Mutating a minibinder against a Chroococcales response regulator receiver protein

A glycine lies exposed on a helix of the target, a response regulator receiver protein from Chroococcales. Having no side chain, it leaves a small hollow among neighbors that are mostly branched and hydrophobic or else polar. The binder modelled against this site is a helical minibinder of 65 residues. Nothing here was measured in a binding experiment; structures and outcomes alike come from a prediction model.

Target: MAGKRVLVIDDDNGIREIIQVTLEIVAGWEVITASSGKEGIVKAQKEQPDLIILDFMMPELDGKATFKQLQANTQTHHIPTIFLTAREVNHEEEELMSSGITGIIHKPFDPPELVRKIEHFLHW

Starting binder: LLNMKEEDLKFFFEFMIDVFFNIENYTEEEIEEAFDEVKPKFPEEDRPIFDRVERLAIKRIRERQ

The two are predicted to dock like this:
Amino acid sequence: MAGKRVLVIDDDNGIREIIQVTLEIVAGWEVITASSGKEGIVKAQKEQPDLIILDFMMPELDGKATFKQLQANTQTHHIPTIFLTAREVNHEEEELMSSGITGIIHKPFDPPELVRKIEHFLHW
Amino acid sequence: LLNMKEEDLKFFFEFMIDVFFNIENYTEEEIEEAFDEVKPKFPEEDRPIFDRVERLAIKRIRERQ
Repeated sequence: MAGKRVLVIDDDNGIREIIQVTLEIVAGWEVITASSGKEGIVKAQKEQPDLIILDFMMPELDGKATFKQLQANTQTHHIPTIFLTAREVNHEEEELMSSGITGIIHKPFDPPELVRKIEHFLHW
Repeated sequence: LLNMKEEDLKFFFEFMIDVFFNIENYTEEEIEEAFDEVKPKFPEEDRPIFDRVERLAIKRIRERQ
């Protein structure tokens, strides 16, 4: 399971830190963090992660808009993306899946299950 | 990678979640005291994980400034 690099884009410091620790401890993956969509796009291009975990609801540039920009960029469009969504926004789930994302993980999540869900979606 | 017993792992994640969801209510000293109280309950091999989480919590508190 060597060499996985995961970019986590979430403006909520607590959630971002919980995800980072979970992936590092449970999976041993290298984690890169971004606190905004704009920071995330820059880091996705620069760092070329194996996976992007992207929060759906963020101020200024939300997850949907962030994903659209990642897809428009030839250097990042092929990086698999999993959305983090609150249960209250489920009505967009089918549209999101058809948009080319790799998967959806609902908040709140059980930290140990997070790794298993990622491995399932990515076939890792 | 993580060699903790299932019970200890559950406690660890619950502790970590409690810290970060209540982080606005803690000082650096209170965080240090909380980790000093919890870490001895775990084998020495697991303590670096607590140190990592403590550093993140302290960083979060300092960023409030």

The glycine is Gly14, and the target helix continues through Ile15, Ile18, Val21, Thr22, Ile25 and Val26, with Pro111 and Pro112 nearby. Asn13, Glu17, Gln20 and Glu24 form a polar flank. Binder helix 1 presents Phe12, Phe13, Met16, Phe20 and Phe21 to this surface, helix 3 adds Ile49, Arg52, Val53 and Arg60, and Leu2 reaches in from the terminal loop. Each mutant is made from and compared with the reference, the best design so far, which at first is the starting binder.

1. F20R with I49Y is predicted to be harmful. In the reference, binder Phe20 lies against target Glu17 and Ile18, and binder Ile49 against target Ile25. The mutant cannot be placed reliably on the target, so there are no new contacts to compare. Putting a charge where a ring covered Ile18 is a plausible cost, but this pair alone cannot separate the two mutations.

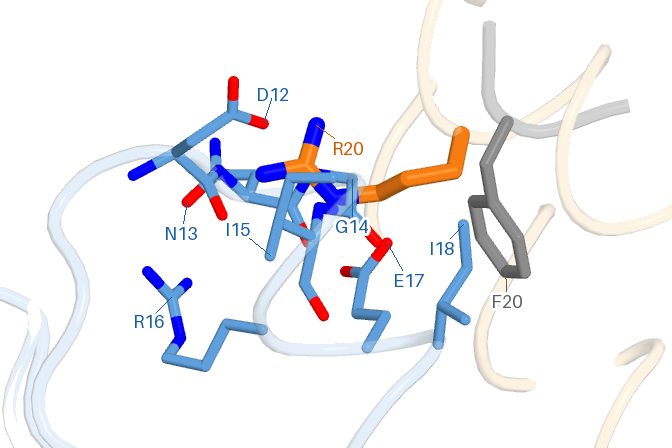
F20R, laid onto the reference pose near target Gly14, Glu17 and Ile18, with the old side chain gray, the new one orange and target residues blue. Only one of the repeated predictions is pictured each time, with dashes for its possible hydrogen bonds; the text follows the consensus of the predictions, so the two can differ.

2. L1N, L9Q and E14D together are predicted to be harmless, and the reference stands. Binder Leu1 only grazes target Ile25 and Val26, while Asn1 forms a hydrogen bond to Val26 that joins backbone to backbone and needs no particular side chain. Binder positions 9 and 14 make no lasting contact before or after, which fits the lack of effect.

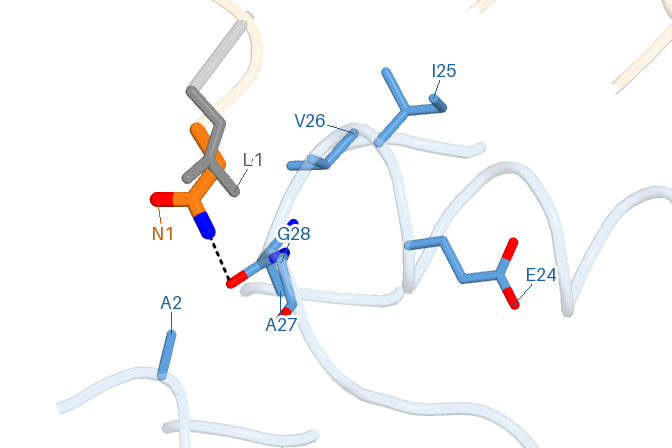
L1N beside target Glu24, Ile25, Val26 and Ala27.

3. F21L with R60M gives a far better predicted binder, which becomes the reference. Binder Leu21 touches target Ile15 and Ile18, as the phenylalanine did. Binder Met60 gives up the arginine's salt bridge to target Glu17 but rests against both Glu17 and Asn13. Elsewhere, binder Phe20 gains contact with target Gly14, and binder Phe13 loses target Thr22. The smaller leucine may let this end of helix 1 settle closer, though either mutation could be responsible for the gain.

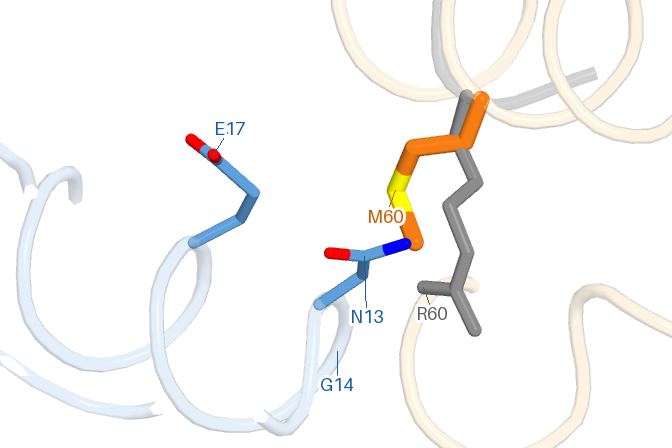
R60M with target Asn13, Gly14 and Glu17.

4. L9V is expected to reduce affinity and is dropped. Binder Leu9, in helix 1, only brushes target Ile25, and Val9 has no steady partner; binder Phe13 meanwhile regains target Thr22. These small changes hardly explain the loss. Valine, branched at its beta carbon, is a poorer helix former than leucine, so the cost may lie within the binder.

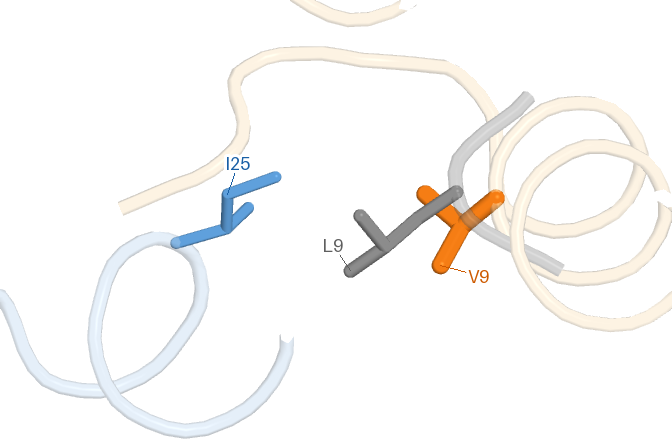
L9V near target Ile25.

5. The L56R mutant is predicted to bind more tightly and becomes the reference. Binder Leu56, in helix 3, scarcely reaches target Glu17 and Val21. Arg56 forms a salt bridge with Glu17, and it both lies along target Gln20 and hydrogen bonds to it. The gain belongs to this single mutation, probably because a long, positively charged side chain suits the polar flank better than a short hydrocarbon does.

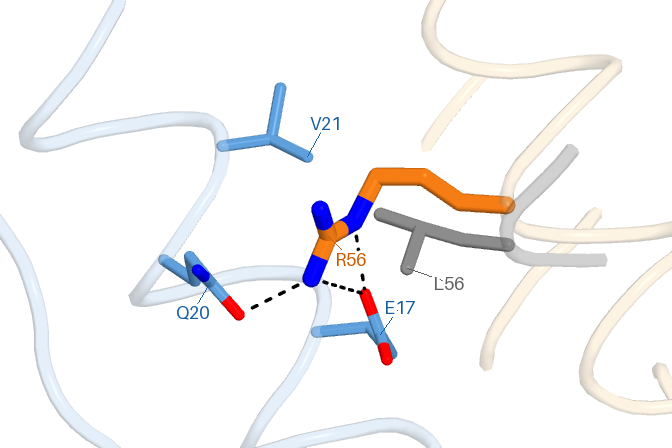
L56R with target Glu17, Gln20 and Val21.

6. I49Y alone leaves predicted affinity about the same and is not kept. Binder Tyr49 rests on target Ile25 just as Ile49 does, so this contact seems to accept either shape. The result also points to F20R as the likelier cause of the loss in mutant 1, although the reference has changed since then.

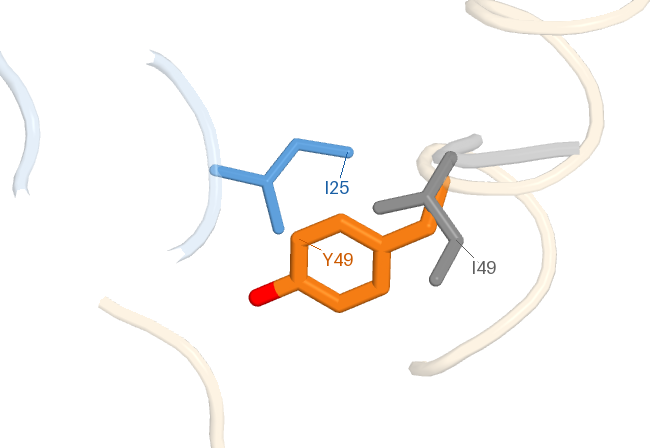
I49Y beside target Ile25.

7. F12L with L21E is predicted to be very harmful. Binder Phe12 leans on target Ile25, whereas Leu12 makes no sustained contact. Binder Leu21 covers target Ile15 and Ile18, whereas Glu21 only skims Ile18, and binder Ile17 also loses target Pro111. A carboxylate is a poor partner for two isoleucines, but both ends of the hydrophobic surface lose contact at once, so the blame cannot be divided.

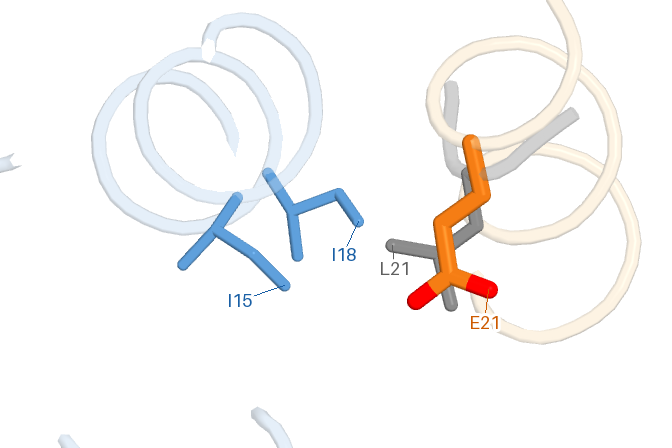
L21E with target Ile15 and Ile18.

8. L9Q is predicted to be harmless, leaving the reference as it is. Neither leucine nor glutamine at binder position 9 holds a contact with the target here. Glutamine is polar but sits well in a helix, so its tolerance supports the idea that valine's cost came from its branching.

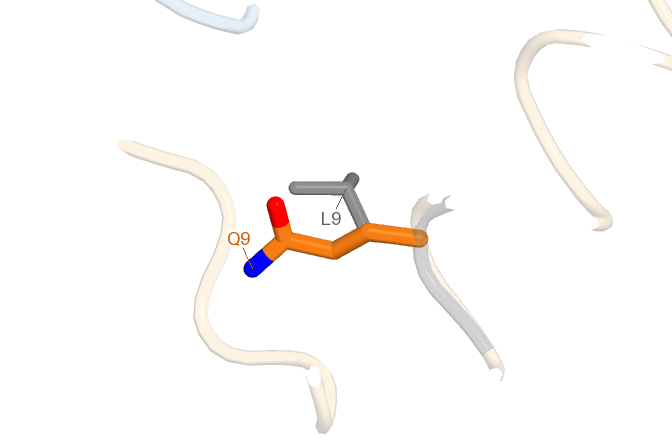
L9Q, with no target residue close enough to be drawn.

9. L2W with F20T makes a poorer predicted binder. Binder Phe20 spans target Gly14, Glu17, Ile18 and Val21, and Thr20 keeps only Gly14. In the loop, Trp2 meets target Val26 where Leu2 met Ile25. The binder shifts: its Met4, Leu9 and Phe13 pick up target Ile25, Val26 and Val21 respectively, while its Phe12, Phe13 and Ile17 let go of Ile25, Val26 and Ile18. The new contacts apparently do not make up for the old.

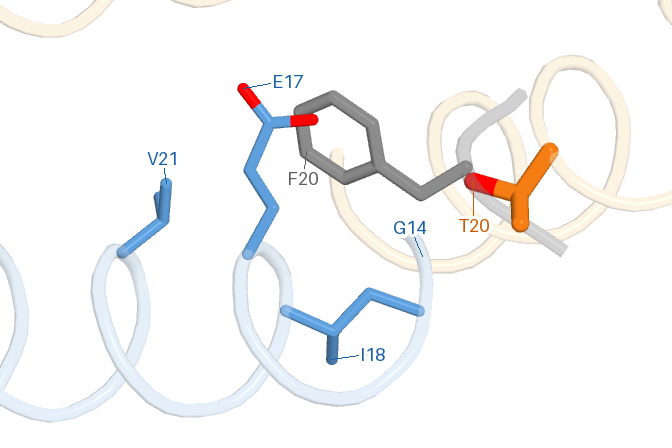
F20T with target Gly14, Glu17, Ile18 and Val21.

10. L2N with L21F is expected to reduce affinity greatly. Binder Asn2 loses the leucine's contact with target Ile25, and the restored Phe21 touches target Ile15 but not Ile18. The pose moves, bringing binder Phe13 and Ile49 onto target Val21 and Met16 onto Glu17, but parting binder Phe12 from Ile25, Ile17 from Pro111 and Phe20 from Ile18. This agrees with a preference for leucine at position 21, though L2N may contribute as much.

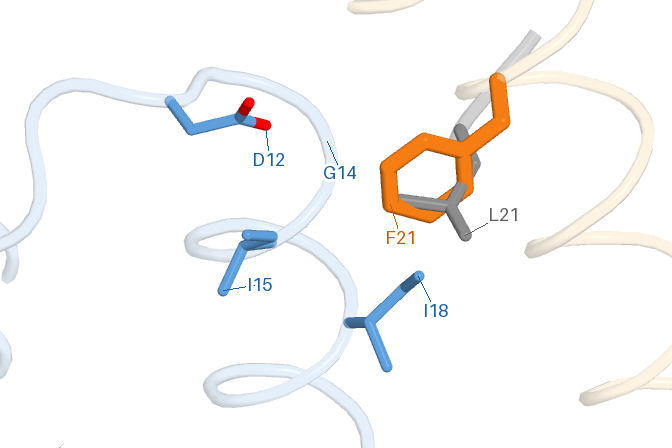
L21F near target Gly14, Ile15 and Ile18.

11. With L1A and F13Y, the binder is predicted to bind more weakly. Binder Leu1 rests on target Ile25 in this reference, and Ala1 only grazes Ile25 and Val26. Binder Tyr13 keeps the phenylalanine's partners, target Val26, Pro111 and Pro112, so its contacts reveal no loss. One possibility is that its hydroxyl must shed water in a nonpolar site without gaining a hydrogen bond.

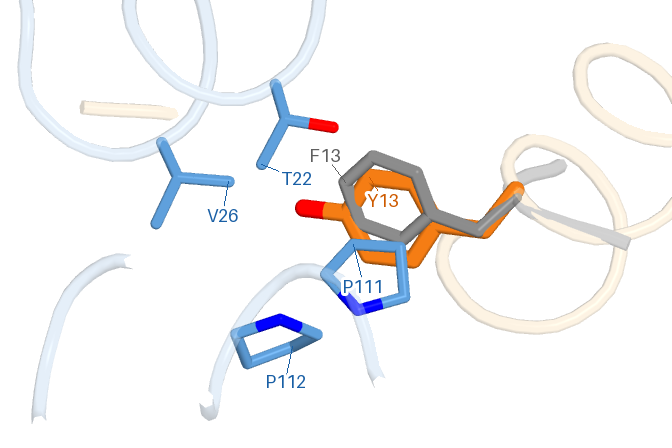
F13Y among target Thr22, Val26, Pro111 and Pro112.

12. F20L is predicted to be harmful. Binder Leu20 retains target Glu17 and Ile18 but no longer reaches Gly14 or Val21. Binder Leu21 gains Gly14 and Arg56 gains a salt bridge to target Glu24, yet these do not compensate. This mutation isolates position 20, and it suggests that a broad, flat ring is needed to stretch from the glycine hollow to the valine two turns away.

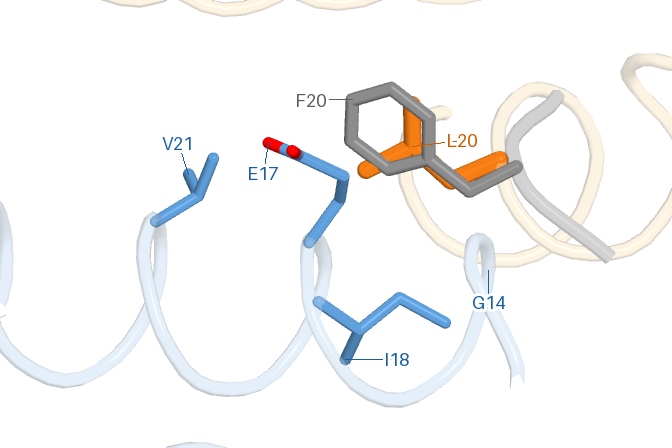
F20L with target Gly14, Glu17, Ile18 and Val21.

13. I17T, P40A and R52L together are expected to enhance affinity, and all three enter the reference. Binder Thr17 keeps the isoleucine's contact with target Ile18 but not with Pro111. Binder Leu52 trades a salt bridge with target Glu24 for packing against Ile25. Position 40, in helix 2, stays clear of the target. Covering Ile25 may be worth more than an exposed ion pair, and replacing proline may steady helix 2, but neither effect is isolated.

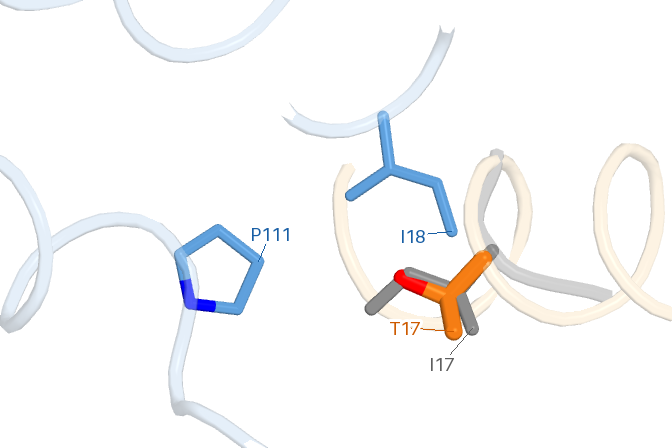
I17T with target Ile18 and Pro111.

14. F13Q with M16F yields a far poorer predicted binder. In the reference, binder Phe13 nestles among target Thr22, Val26, Pro111 and Pro112, and binder Met16 lies over Ile18 and Val21. No dependable arrangement emerges for the mutant. Glutamine may be too polar for the first site, and a rigid ring may crowd the second, where methionine can flex.

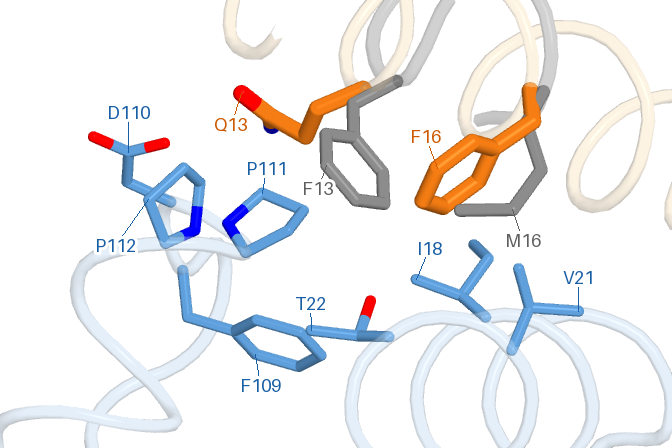
F13Q and M16F near target Ile18, Val21, Thr22, Pro111 and Pro112.

15. L1S with A57S is predicted to be helpful, and both mutations are carried forward. Binder Leu1 has only a glancing contact with target Ile25, and Ser1 has no steady one. Position 57, in helix 3, does not engage the target as alanine or as serine. The contacts do not explain this gain.

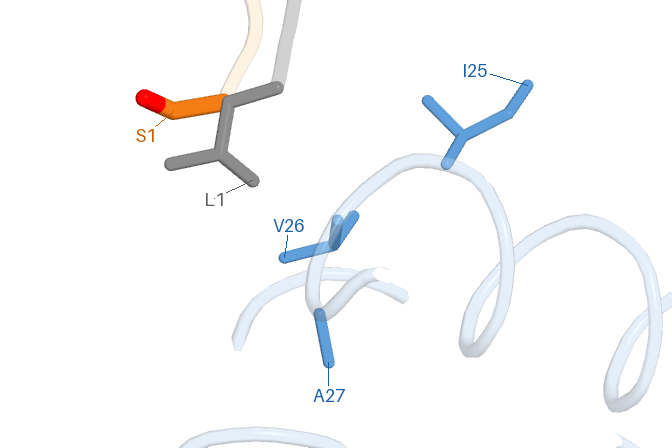
L1S near target Ile25, Val26 and Ala27.

16. The mutant with L2Y and F20Y is predicted to bind much more weakly. Binder Tyr2 stays on target Ile25 as leucine did, while Tyr20 keeps target Gly14, Glu17 and Ile18 but loses Val21. Binder Phe12 moves from Ile25 to Val21, Phe13 gains Ile25 and loses Pro112, and Leu52 loses Ile25. A bulkier residue at position 2 may displace its neighbors, or the hydroxyl at position 20 may prevent the ring from seating.

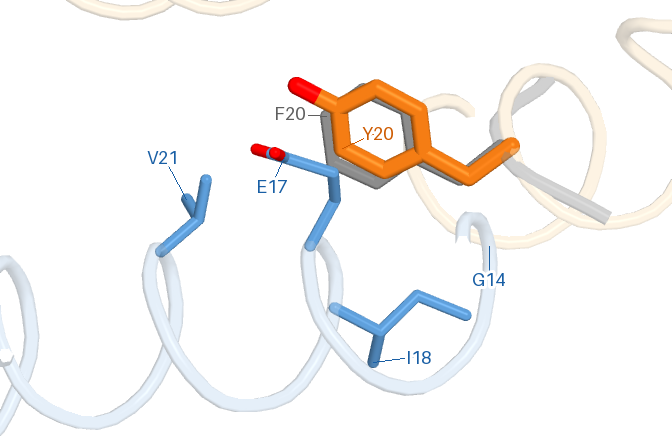
F20Y with target Gly14, Glu17, Ile18 and Val21.

The best design overall is mutant 15, which carries L1S, I17T, F21L, P40A, R52L, L56R, A57S and R60M. It is a far better predicted binder than the starting design, and its interface is modelled with confidence.

Final binder: SLNMKEEDLKFFFEFMTDVFLNIENYTEEEIEEAFDEVKAKFPEEDRPIFDLVERRSIKMIRERQ

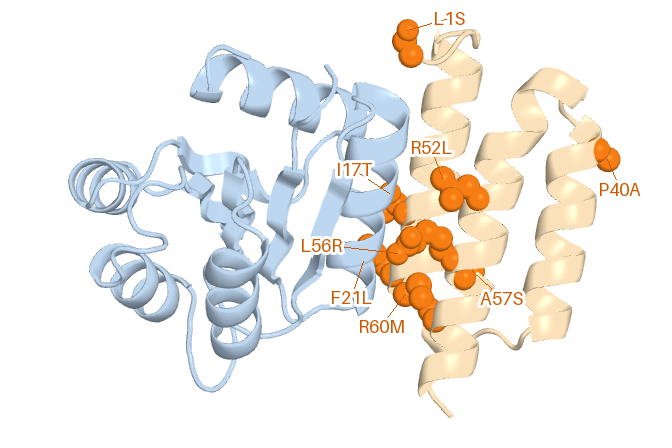
The whole final complex, with the target pale blue, the binder pale orange and side chains that differ from the start as orange spheres.

For this target, the predictions favor a hydrophobic face on binder helix 1. Phe20 spans target Gly14, Glu17, Ile18 and Val21, and Leu21 covers Ile15 and Ile18. Flexible Met16 lies over Ile18 and Val21, with Thr17 also on Ile18, while Phe13 fills the site between Thr22, Val26 and the two prolines. Nonpolar binder residues Leu2, Phe12, Ile49 and Leu52 surround target Ile25, with tyrosine tolerated at position 49. On the polar flank, the predictions favor Arg56, paired with target Glu17 and Gln20. Met60 lies against Asn13 and Glu17, though like Leu21, Thr17 and Leu52 it arrived only in combination.

The changes most clearly disfavored are a smaller side chain in place of binder Phe20 and valine at position 9. Evidence from combined mutations also argues against arginine or tyrosine at position 20, a charge or a ring at 21, polar groups at 13, a ring at 16, and replacing Leu2 or shortening Phe12. In the models, this target prefers closely fitted nonpolar side chains over its hydrophobic ridge and a positive charge beside it, within reach of Glu17.